The target is a DUF4911 domain-containing protein from Desulfovibrio.

Target sequence: MPKAKSPATMPPSLRKRRKPAPALPQPYRSASLLVRIAPENTGLFRFLLEAYDHVAYFTVLEHKTALLRVIFSPHREDETRRALAQMAQSLPLAVEEWP

Starting nanobody, numbered sequentially along the chain: ELQLVESGGGLVQAGGSLTVSCAASGFTFSKYIMGWSRQAPGKERELVAGITDNGGTNYADTVKGRFTISRDNAKNTLYLQMNSLKPEDTAMYYCARLVSFPSHSGTRAYWGQGTQVTVSG

Predicted complex (target, then binder):
């Protein structure tokens, strides 16, 4: 339920009489990257990432291996990649593309 | 000129305690998130502790509960109290300037020359 608040109404041009369940083909879009860190460093990763003006957040996909999904607005991709590159100077991490 | 000078390293028996210090100059110390990194022979440098400008702390799980990071902004000094030391803690310990608050694009991490901590066991 990532976008729960704003979607109560639709523009008139998008309100169709039939709503055959599919949400309109305009889904909320975010961008993601995969990040691998040592599991013992998840707290430090969060600590560092929070210094970047909330450019991104993350969820843990695999706790034992610390595979993370880093999530951000598509408009902030370059900023997110730069933040991760700066963090990598201090905290070993590997960035992989989201599949 | 930016300088980070570590001191206080030495040889200590397993189970013992040691405090290392870092004297900082050449930048506004109170505005930076600071940390301690360590590098053992043949291994990559790892960040083990961090502290915000407001004193909030976080640690790698391998040292949590044993190490305490602190700062004295009036003295431009960063500390790492290490307790219950293990041979695995043997490393060169580096003071690290991590990011300013608020973070600036392009801020470069910086490390001092380090102080050696050797834990015999």
């Amino acid at each position: 339920m990532p976008k729960a608040k704003s979607p109560a109404t639709m523009p008139p041009s998008l309100r169709k009489r039939r709503k055959p369940a599919p949400a309109l083909p305009q889904p909320y879009r975010s961008a993601s990257l995969l990040v691998r860190i040592a599991p013992e460093n998840t707290g430090l990763f969060r600590f560092l990432l929070e210094a970047y003006d909330h450019v991104a957040y993350f969820t843990v996909l695999e706790h034992k291996t610390a595979l993370l999904r880093v999530i951000f607005s598509p408009h902030r991709e370059d900023e997110t990649r730069r933040a991760l590159a700066q963090m990598a100077q201090s905290l070993p991490l590997a960035v992989e593309e989201w599949p | 000129e930016l300088q980070l000078v570590e001191s206080g390293g030495g040889l200590v028996q397993a189970g013992g305690s040691l405090t290392v210090s870092c004297a900082a100059s050449g930048f506004t110390f109170s505005k930076y998130i600071m940390g301690w990194s360590r590098q053992a022979p043949g291994k990559e440098r790892e960040l083990v502790a961090g502290i915000t400008d407001n004193g909030g702390t976080n640690y790698a799980d391998t040292v949590k509960g044993r190490f305490t990071i602190s700062r004295d902004n009036a003295k431009n000094t960063l500390y790492l109290q290490m307790n219950s030391l293990k041979p695995e803690d043997t490393a060169m310990y580096y003071c690290a300037r991590l990011v300013s608050f608020p973070s600036h694009s392009g801020t470069r991490a910086y490390w001092g020359q380090g102080t050696q901590v050797t834990v015999s066991g």

All structures and outcomes here come from computational predictions assessed at the binding interface, and none is measured.

Step 1 changes the binder's Ile33 to Met in CDR1 and Gly56 to Leu in CDR2. Grafting the pair onto the starting design loosens its predicted grip on the target. Ile33 originally rests against Phe47 on a target helix, which Gly56 only grazes. The variant cannot be placed reliably, and neither substitution can be blamed alone. The starting design remains the reference, the best design so far, on which each step builds.

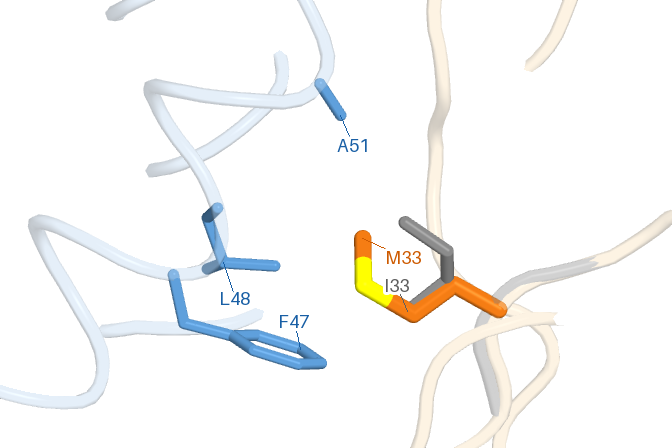
Ile33 to Met laid onto the reference pose, with the old side chain gray, the new one orange, and target Phe47, Leu48 and Ala51 blue. The close-ups each come from a single predicted structure, whose polar contacts are dashed; only those that persist from model to model count as bonds in the text.

Step 2 evaluates Gly56 to Leu with Tyr59 to Met, both in CDR2, which together hurt predicted binding. In the reference, these positions just brush target Phe47 and Leu44, respectively, and the variant has no dependable pose. Leu56 is common to both steps so far and may be poorly tolerated, but it is not tested alone. The pair is dropped.

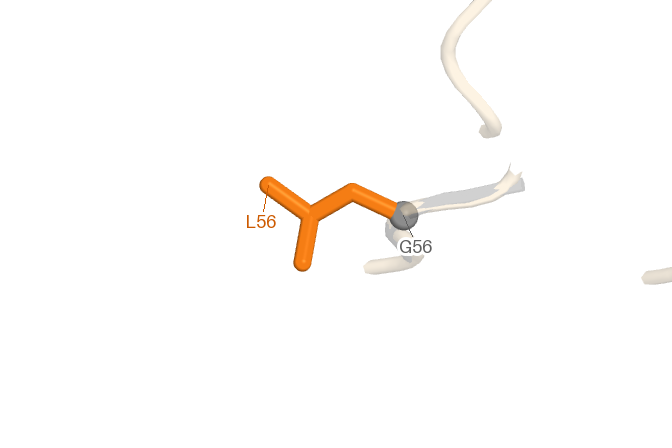
Gly56 to Leu, with the variant laid onto the reference pose.

In step 3, when His104 to Ser is introduced in CDR3, the modelled complex is about as tight as before. The histidine's faint contact with target Gln86 disappears, the pose shifts, and binder Thr107 gains a backbone hydrogen bond to that glutamine. The histidine side chain seems to contribute little here, or the new bond may offset its loss. The reference stays as it is.

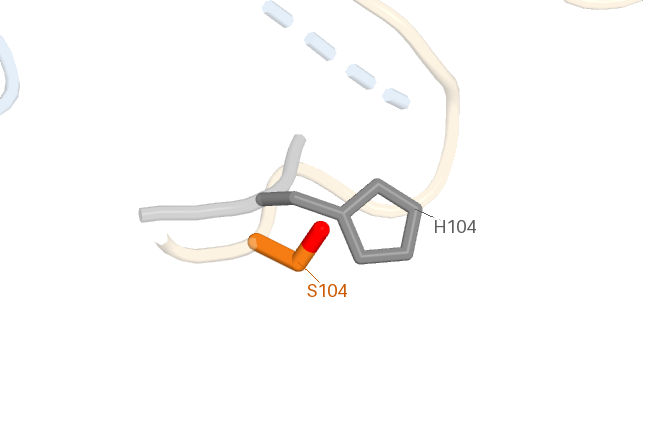
His104 to Ser, with the earlier binder laid onto the new pose.

With Gly50 to Thr and Ile51 to Lys in CDR2, the step 4 binder is predicted to hold the target less tightly. Gly50 lies at the edge of contact with target Leu44 and Phe47, and Ile51 skims that same phenylalanine. No reliable pose emerges afterward. Added bulk or charge beside this hydrophobic patch could be responsible, and neither substitution is kept.

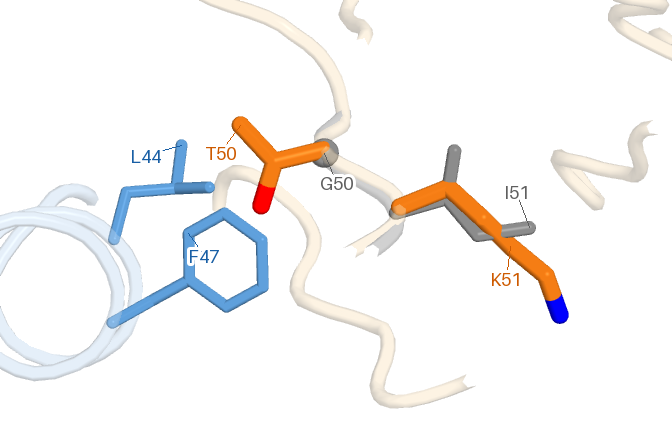
Gly50 to Thr and Ile51 to Lys laid onto the reference pose, with target Leu44 and Phe47.

In step 5, Gly50 to Leu alone makes predicted binding weaker. Leucine should suit target Leu44 and Phe47 chemically, yet the variant has no convincing placement and is discarded. Both replacements tried here add a side chain where glycine has none, which suggests that space is the constraint.

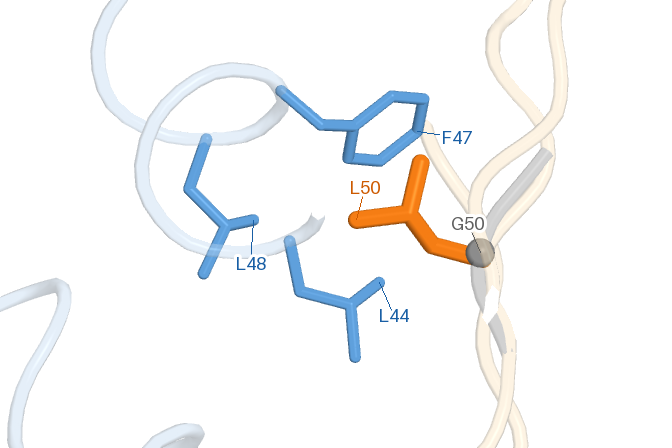
Gly50 to Leu laid onto the reference pose, with target Leu44, Phe47 and Leu48.

The annotation for step 6 is that Thr52 to Lys in CDR2, with Ser103 to Asp in CDR3, makes the nanobody a far better predicted binder. Lys52 keeps the threonine's packing against target Phe47 and adds a salt bridge to target Glu50. Lysine suits such a spot because its hydrocarbon stem can lie along an aromatic ring while its charged tip reaches a carboxylate. Asp103 gives up the serine's contact with target Tyr52 and finds no steady partner. The salt bridge is the likelier source of the gain, though the substitutions are not separated. Both enter the reference.

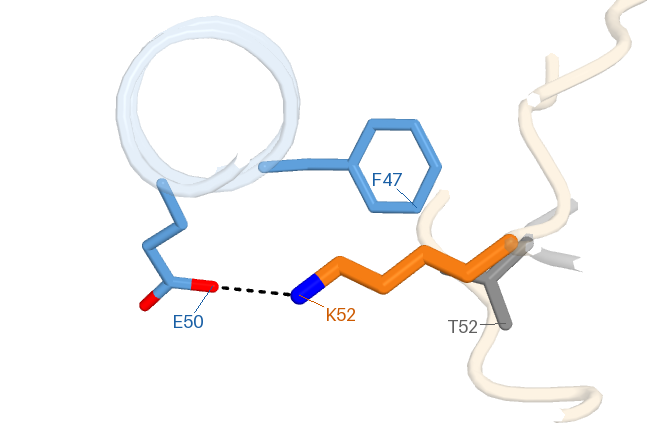
Thr52 to Lys, with target Phe47 and Glu50.

Step 7 grafts Leu98 to Ser onto the reference's CDR3, greatly loosening its computed grip. Leu98 makes only glancing contact with target Leu48 and Ser90, and the variant has no trustworthy pose. Such light contacts do not explain so large a loss, though the leucine may help hold the loop in shape. Leu98 stays.

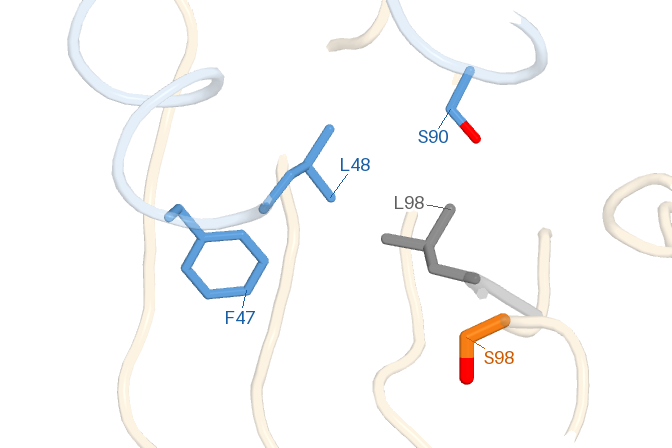
Leu98 to Ser laid onto the reference pose, with target Phe47, Leu48 and Ser90.

Step 8 evaluates Phe101 to Glu in CDR3, which hurts modelled binding. Both side chains only graze target Ala51, but with glutamate, binder Trp111 in the framework no longer lies against target Gln89. The cost may therefore be indirect, through a change in how the loop sits. The substitution is dropped.

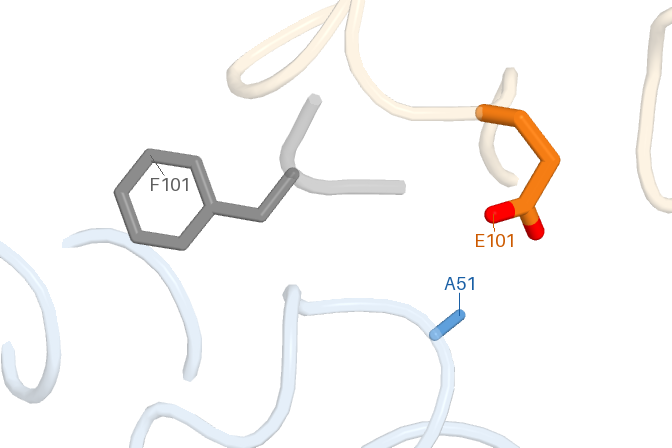
Phe101 to Glu beside target Ala51, with the earlier binder laid onto the new pose.

When Ile33 to Thr is introduced in CDR1 at step 9, the predicted complex is weaker. In the current reference, Ile33 contacts both target Phe47 and Ala51, whereas threonine reaches only Phe47. A smaller, more polar side chain probably covers this hydrophobic helix face less well. Binder Phe101 picks up a contact with target Asp53, apparently too little to compensate, and Ile33 is retained.

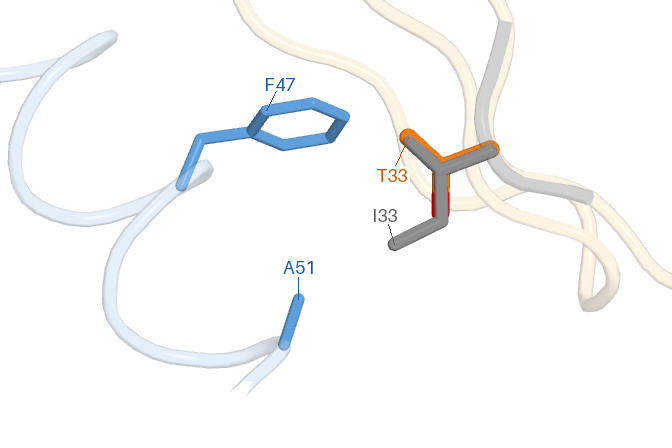
Ile33 to Thr, with target Phe47 and Ala51.

With Lys52 to Trp in CDR2, the step 10 binder is expected to bind far less tightly. Lysine provides both packing against target Phe47 and the salt bridge to target Glu50. Tryptophan cannot supply the charge and may be too bulky, although there is no reliable pose to confirm either explanation. Lys52 stays.

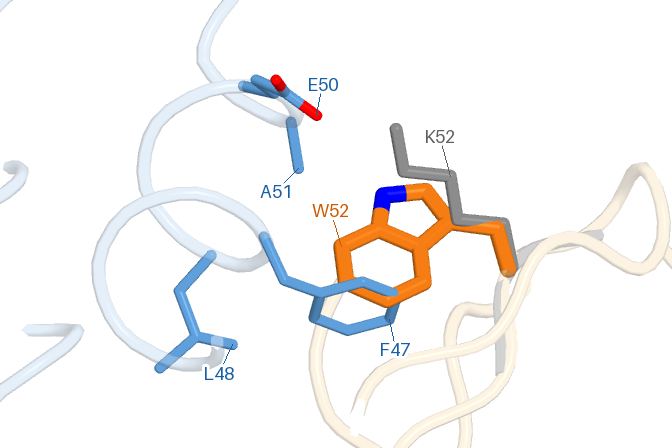
Lys52 to Trp laid onto the reference pose, with target Phe47, Leu48, Glu50 and Ala51.

In step 11, Ala109 to Leu in CDR3 makes computed binding much weaker. Alanine's backbone hydrogen bond to target Gln89 gives way to leucine packing against Gln89 and Ser90. Elsewhere, binder Phe101 settles against target Ala51, while binder Asn58 loses its hydrogen bond to the backbone of target Gly43. The extra packing seems a poor trade for these polar bonds, and the reference is unchanged.

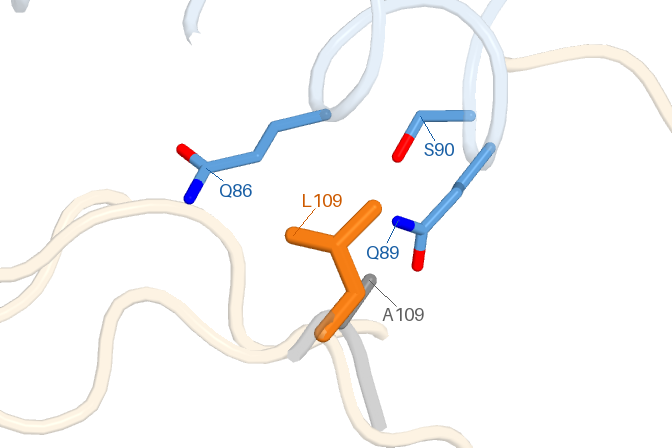
Ala109 to Leu, with target Gln86, Gln89 and Ser90.

For step 12, the annotation is that Val99 to Leu in CDR3 makes the nanobody bind better in the prediction. Valine contacts target Tyr52 and Gln86, and leucine keeps only the tyrosine. However, binder Phe101 now packs against target Ala51, and binder Trp111 against target Ser90. The longer aliphatic side chain may seat the loop more favorably while still meeting the aromatic ring. This variant becomes the reference.

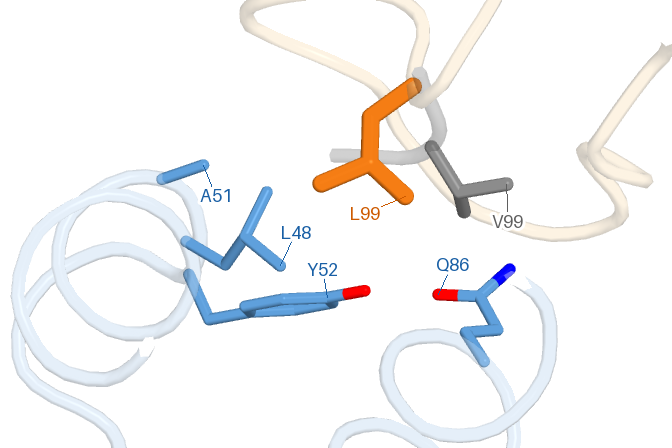
Val99 to Leu, with target Leu48, Ala51, Tyr52 and Gln86.

Grafting Asn58 to Tyr onto CDR2 in step 13 sharply loosens the modelled grip. Asn58 sits against target Gly43 and Phe47 and hydrogen bonds to the Gly43 backbone. Tyrosine extends the packing to target Leu44 but loses that bond, and the pose shifts. In the binder's framework, Leu47 leaves target Leu91, and Asp61 loses its backbone-to-backbone hydrogen bond with target Glu40. Binder Glu46 also moves away from the like charge of Glu40, but any relief seems outweighed. The large ring probably displaces this side of the interface, and Asn58 is kept.

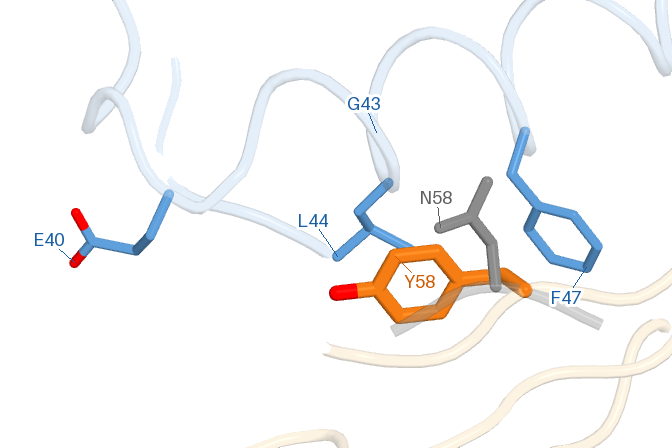
Asn58 to Tyr, with target Glu40, Gly43, Leu44 and Phe47.

Step 14 evaluates Ile33 to Trp in CDR1 with Ile51 to Trp and Lys52 to Tyr in CDR2, which together badly hurt predicted binding. All the original residues meet target Phe47, Ile51 only marginally, and Lys52 also pairs with target Glu50. The variant cannot be positioned with confidence. Crowding by the rings and loss of the charge are both plausible causes, and the set is discarded.

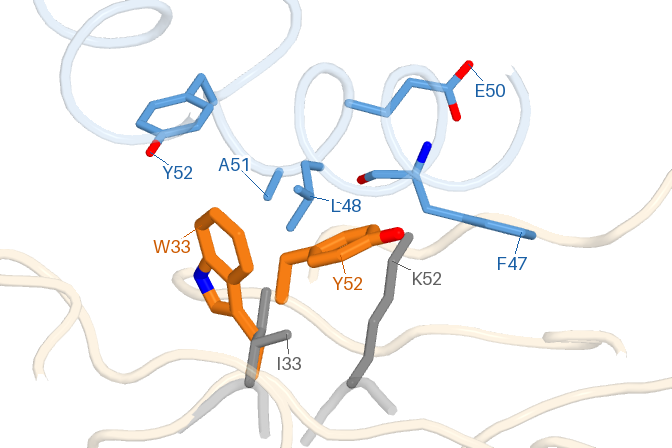
Ile33 to Trp and Lys52 to Tyr, with target Phe47, Leu48, Glu50, Ala51 and Tyr52.

When Asp103 to Pro is introduced in CDR3 at step 15, the computed complex is tighter. Aspartate has no lasting partner, whereas proline nestles against target Ala51 and Tyr52. Its nonpolar ring suits a methyl group and an aromatic face, and may also stiffen the loop. The gain comes even though binder Asn58 loses its hydrogen bond to target Gly43 and binder His104 loses its packing with target Tyr52. Pro103 is carried forward.

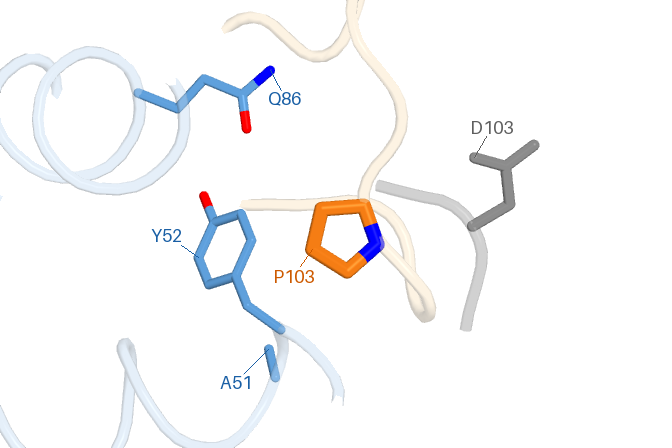
Asp103 to Pro, with target Ala51, Tyr52 and Gln86.

With Tyr59 to Phe in CDR2, plus Phe101 to Val and Ser105 to Gly in CDR3, the step 16 binder is predicted to bind more tightly. Positions 59 and 105 still only brush target Leu44 and Gln86, respectively, and Val101 gives up the phenylalanine's contact with target Ala51. Binder Asn58 regains its bond to the backbone of target Gly43, while binder Ala109 loses packing against target Gln89. The restored bond may help, but the contacts do not single out any substitution. All three join the reference.

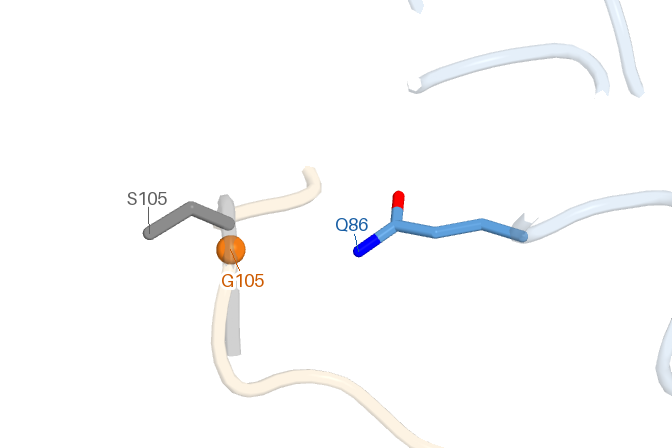
Ser105 to Gly, with target Gln86.

In step 17, Lys52 to Leu in CDR2 and Pro103 to Tyr in CDR3 make predicted binding far weaker. The reference has Lys52 against target Phe47 and Glu50, and Pro103 against target Ala51 and Tyr52, while the variant yields no dependable pose. Losing the salt bridge would fit the other replacements of Lys52, although the bulky Tyr103 may contribute too. Neither is kept.

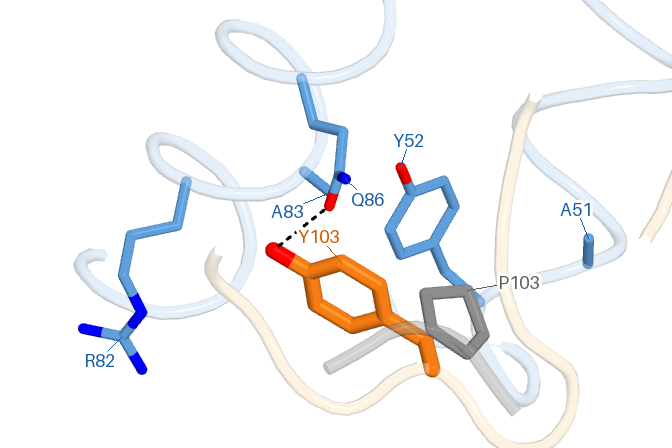
Pro103 to Tyr, with target Ala51, Tyr52, Arg82, Ala83 and Gln86.

The best design of the series is the step 16 variant, which has a confidently modelled interface and is predicted to bind far better than the start. Relative to the start, it carries Thr52 to Lys, Tyr59 to Phe, Val99 to Leu, Phe101 to Val, Ser103 to Pro and Ser105 to Gly.

Final sequence: ELQLVESGGGLVQAGGSLTVSCAASGFTFSKYIMGWSRQAPGKERELVAGIKDNGGTNFADTVKGRFTISRDNAKNTLYLQMNSLKPEDTAMYYCARLLSVPPHGGTRAYWGQGTQVTVSG

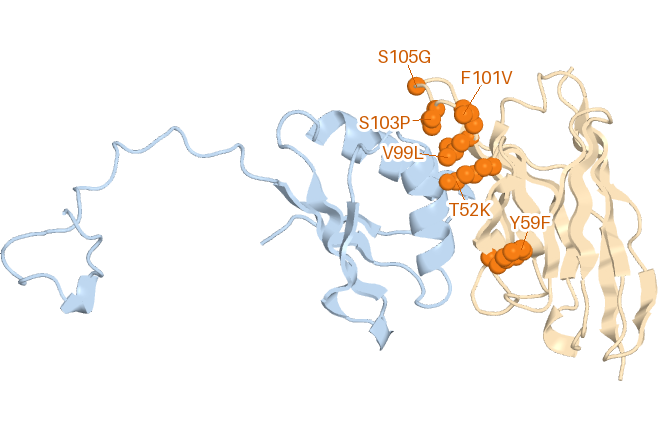
The whole final complex, with the target pale blue, the binder pale orange, and side chains that differ from the start as orange spheres.

Against this target, the predictions favor a binder that surrounds target Phe47 without crowding it. That means a hydrophobic isoleucine at binder position 33, a lysine at 52 that also reaches target Glu50, and a compact asparagine at 58 that can hydrogen bond to the backbone of target Gly43. Glycine is preferred at position 50. In CDR3, they favor nonpolar side chains of moderate size, with Leu99 against target Tyr52 and Pro103 against target Ala51 and Tyr52. They also favor keeping Leu98, and a small Ala109 whose backbone bonds to target Gln89.

The best model also has a backbone hydrogen bond from binder His104 to target Gln86 and uses framework positions that are not varied here. Binder Leu47 meets target Leu44 and Leu91, binder Asp61 and Thr62 meet target Glu40, and binder Trp111 meets target Gln89 and Ser90. On the binder, the predictions argue against replacing Lys52 with uncharged residues, placing small polar residues at 33 or 98, putting glutamate at 101, or adding bulk at 50, 58 or 109, especially where extra packing costs hydrogen bonds.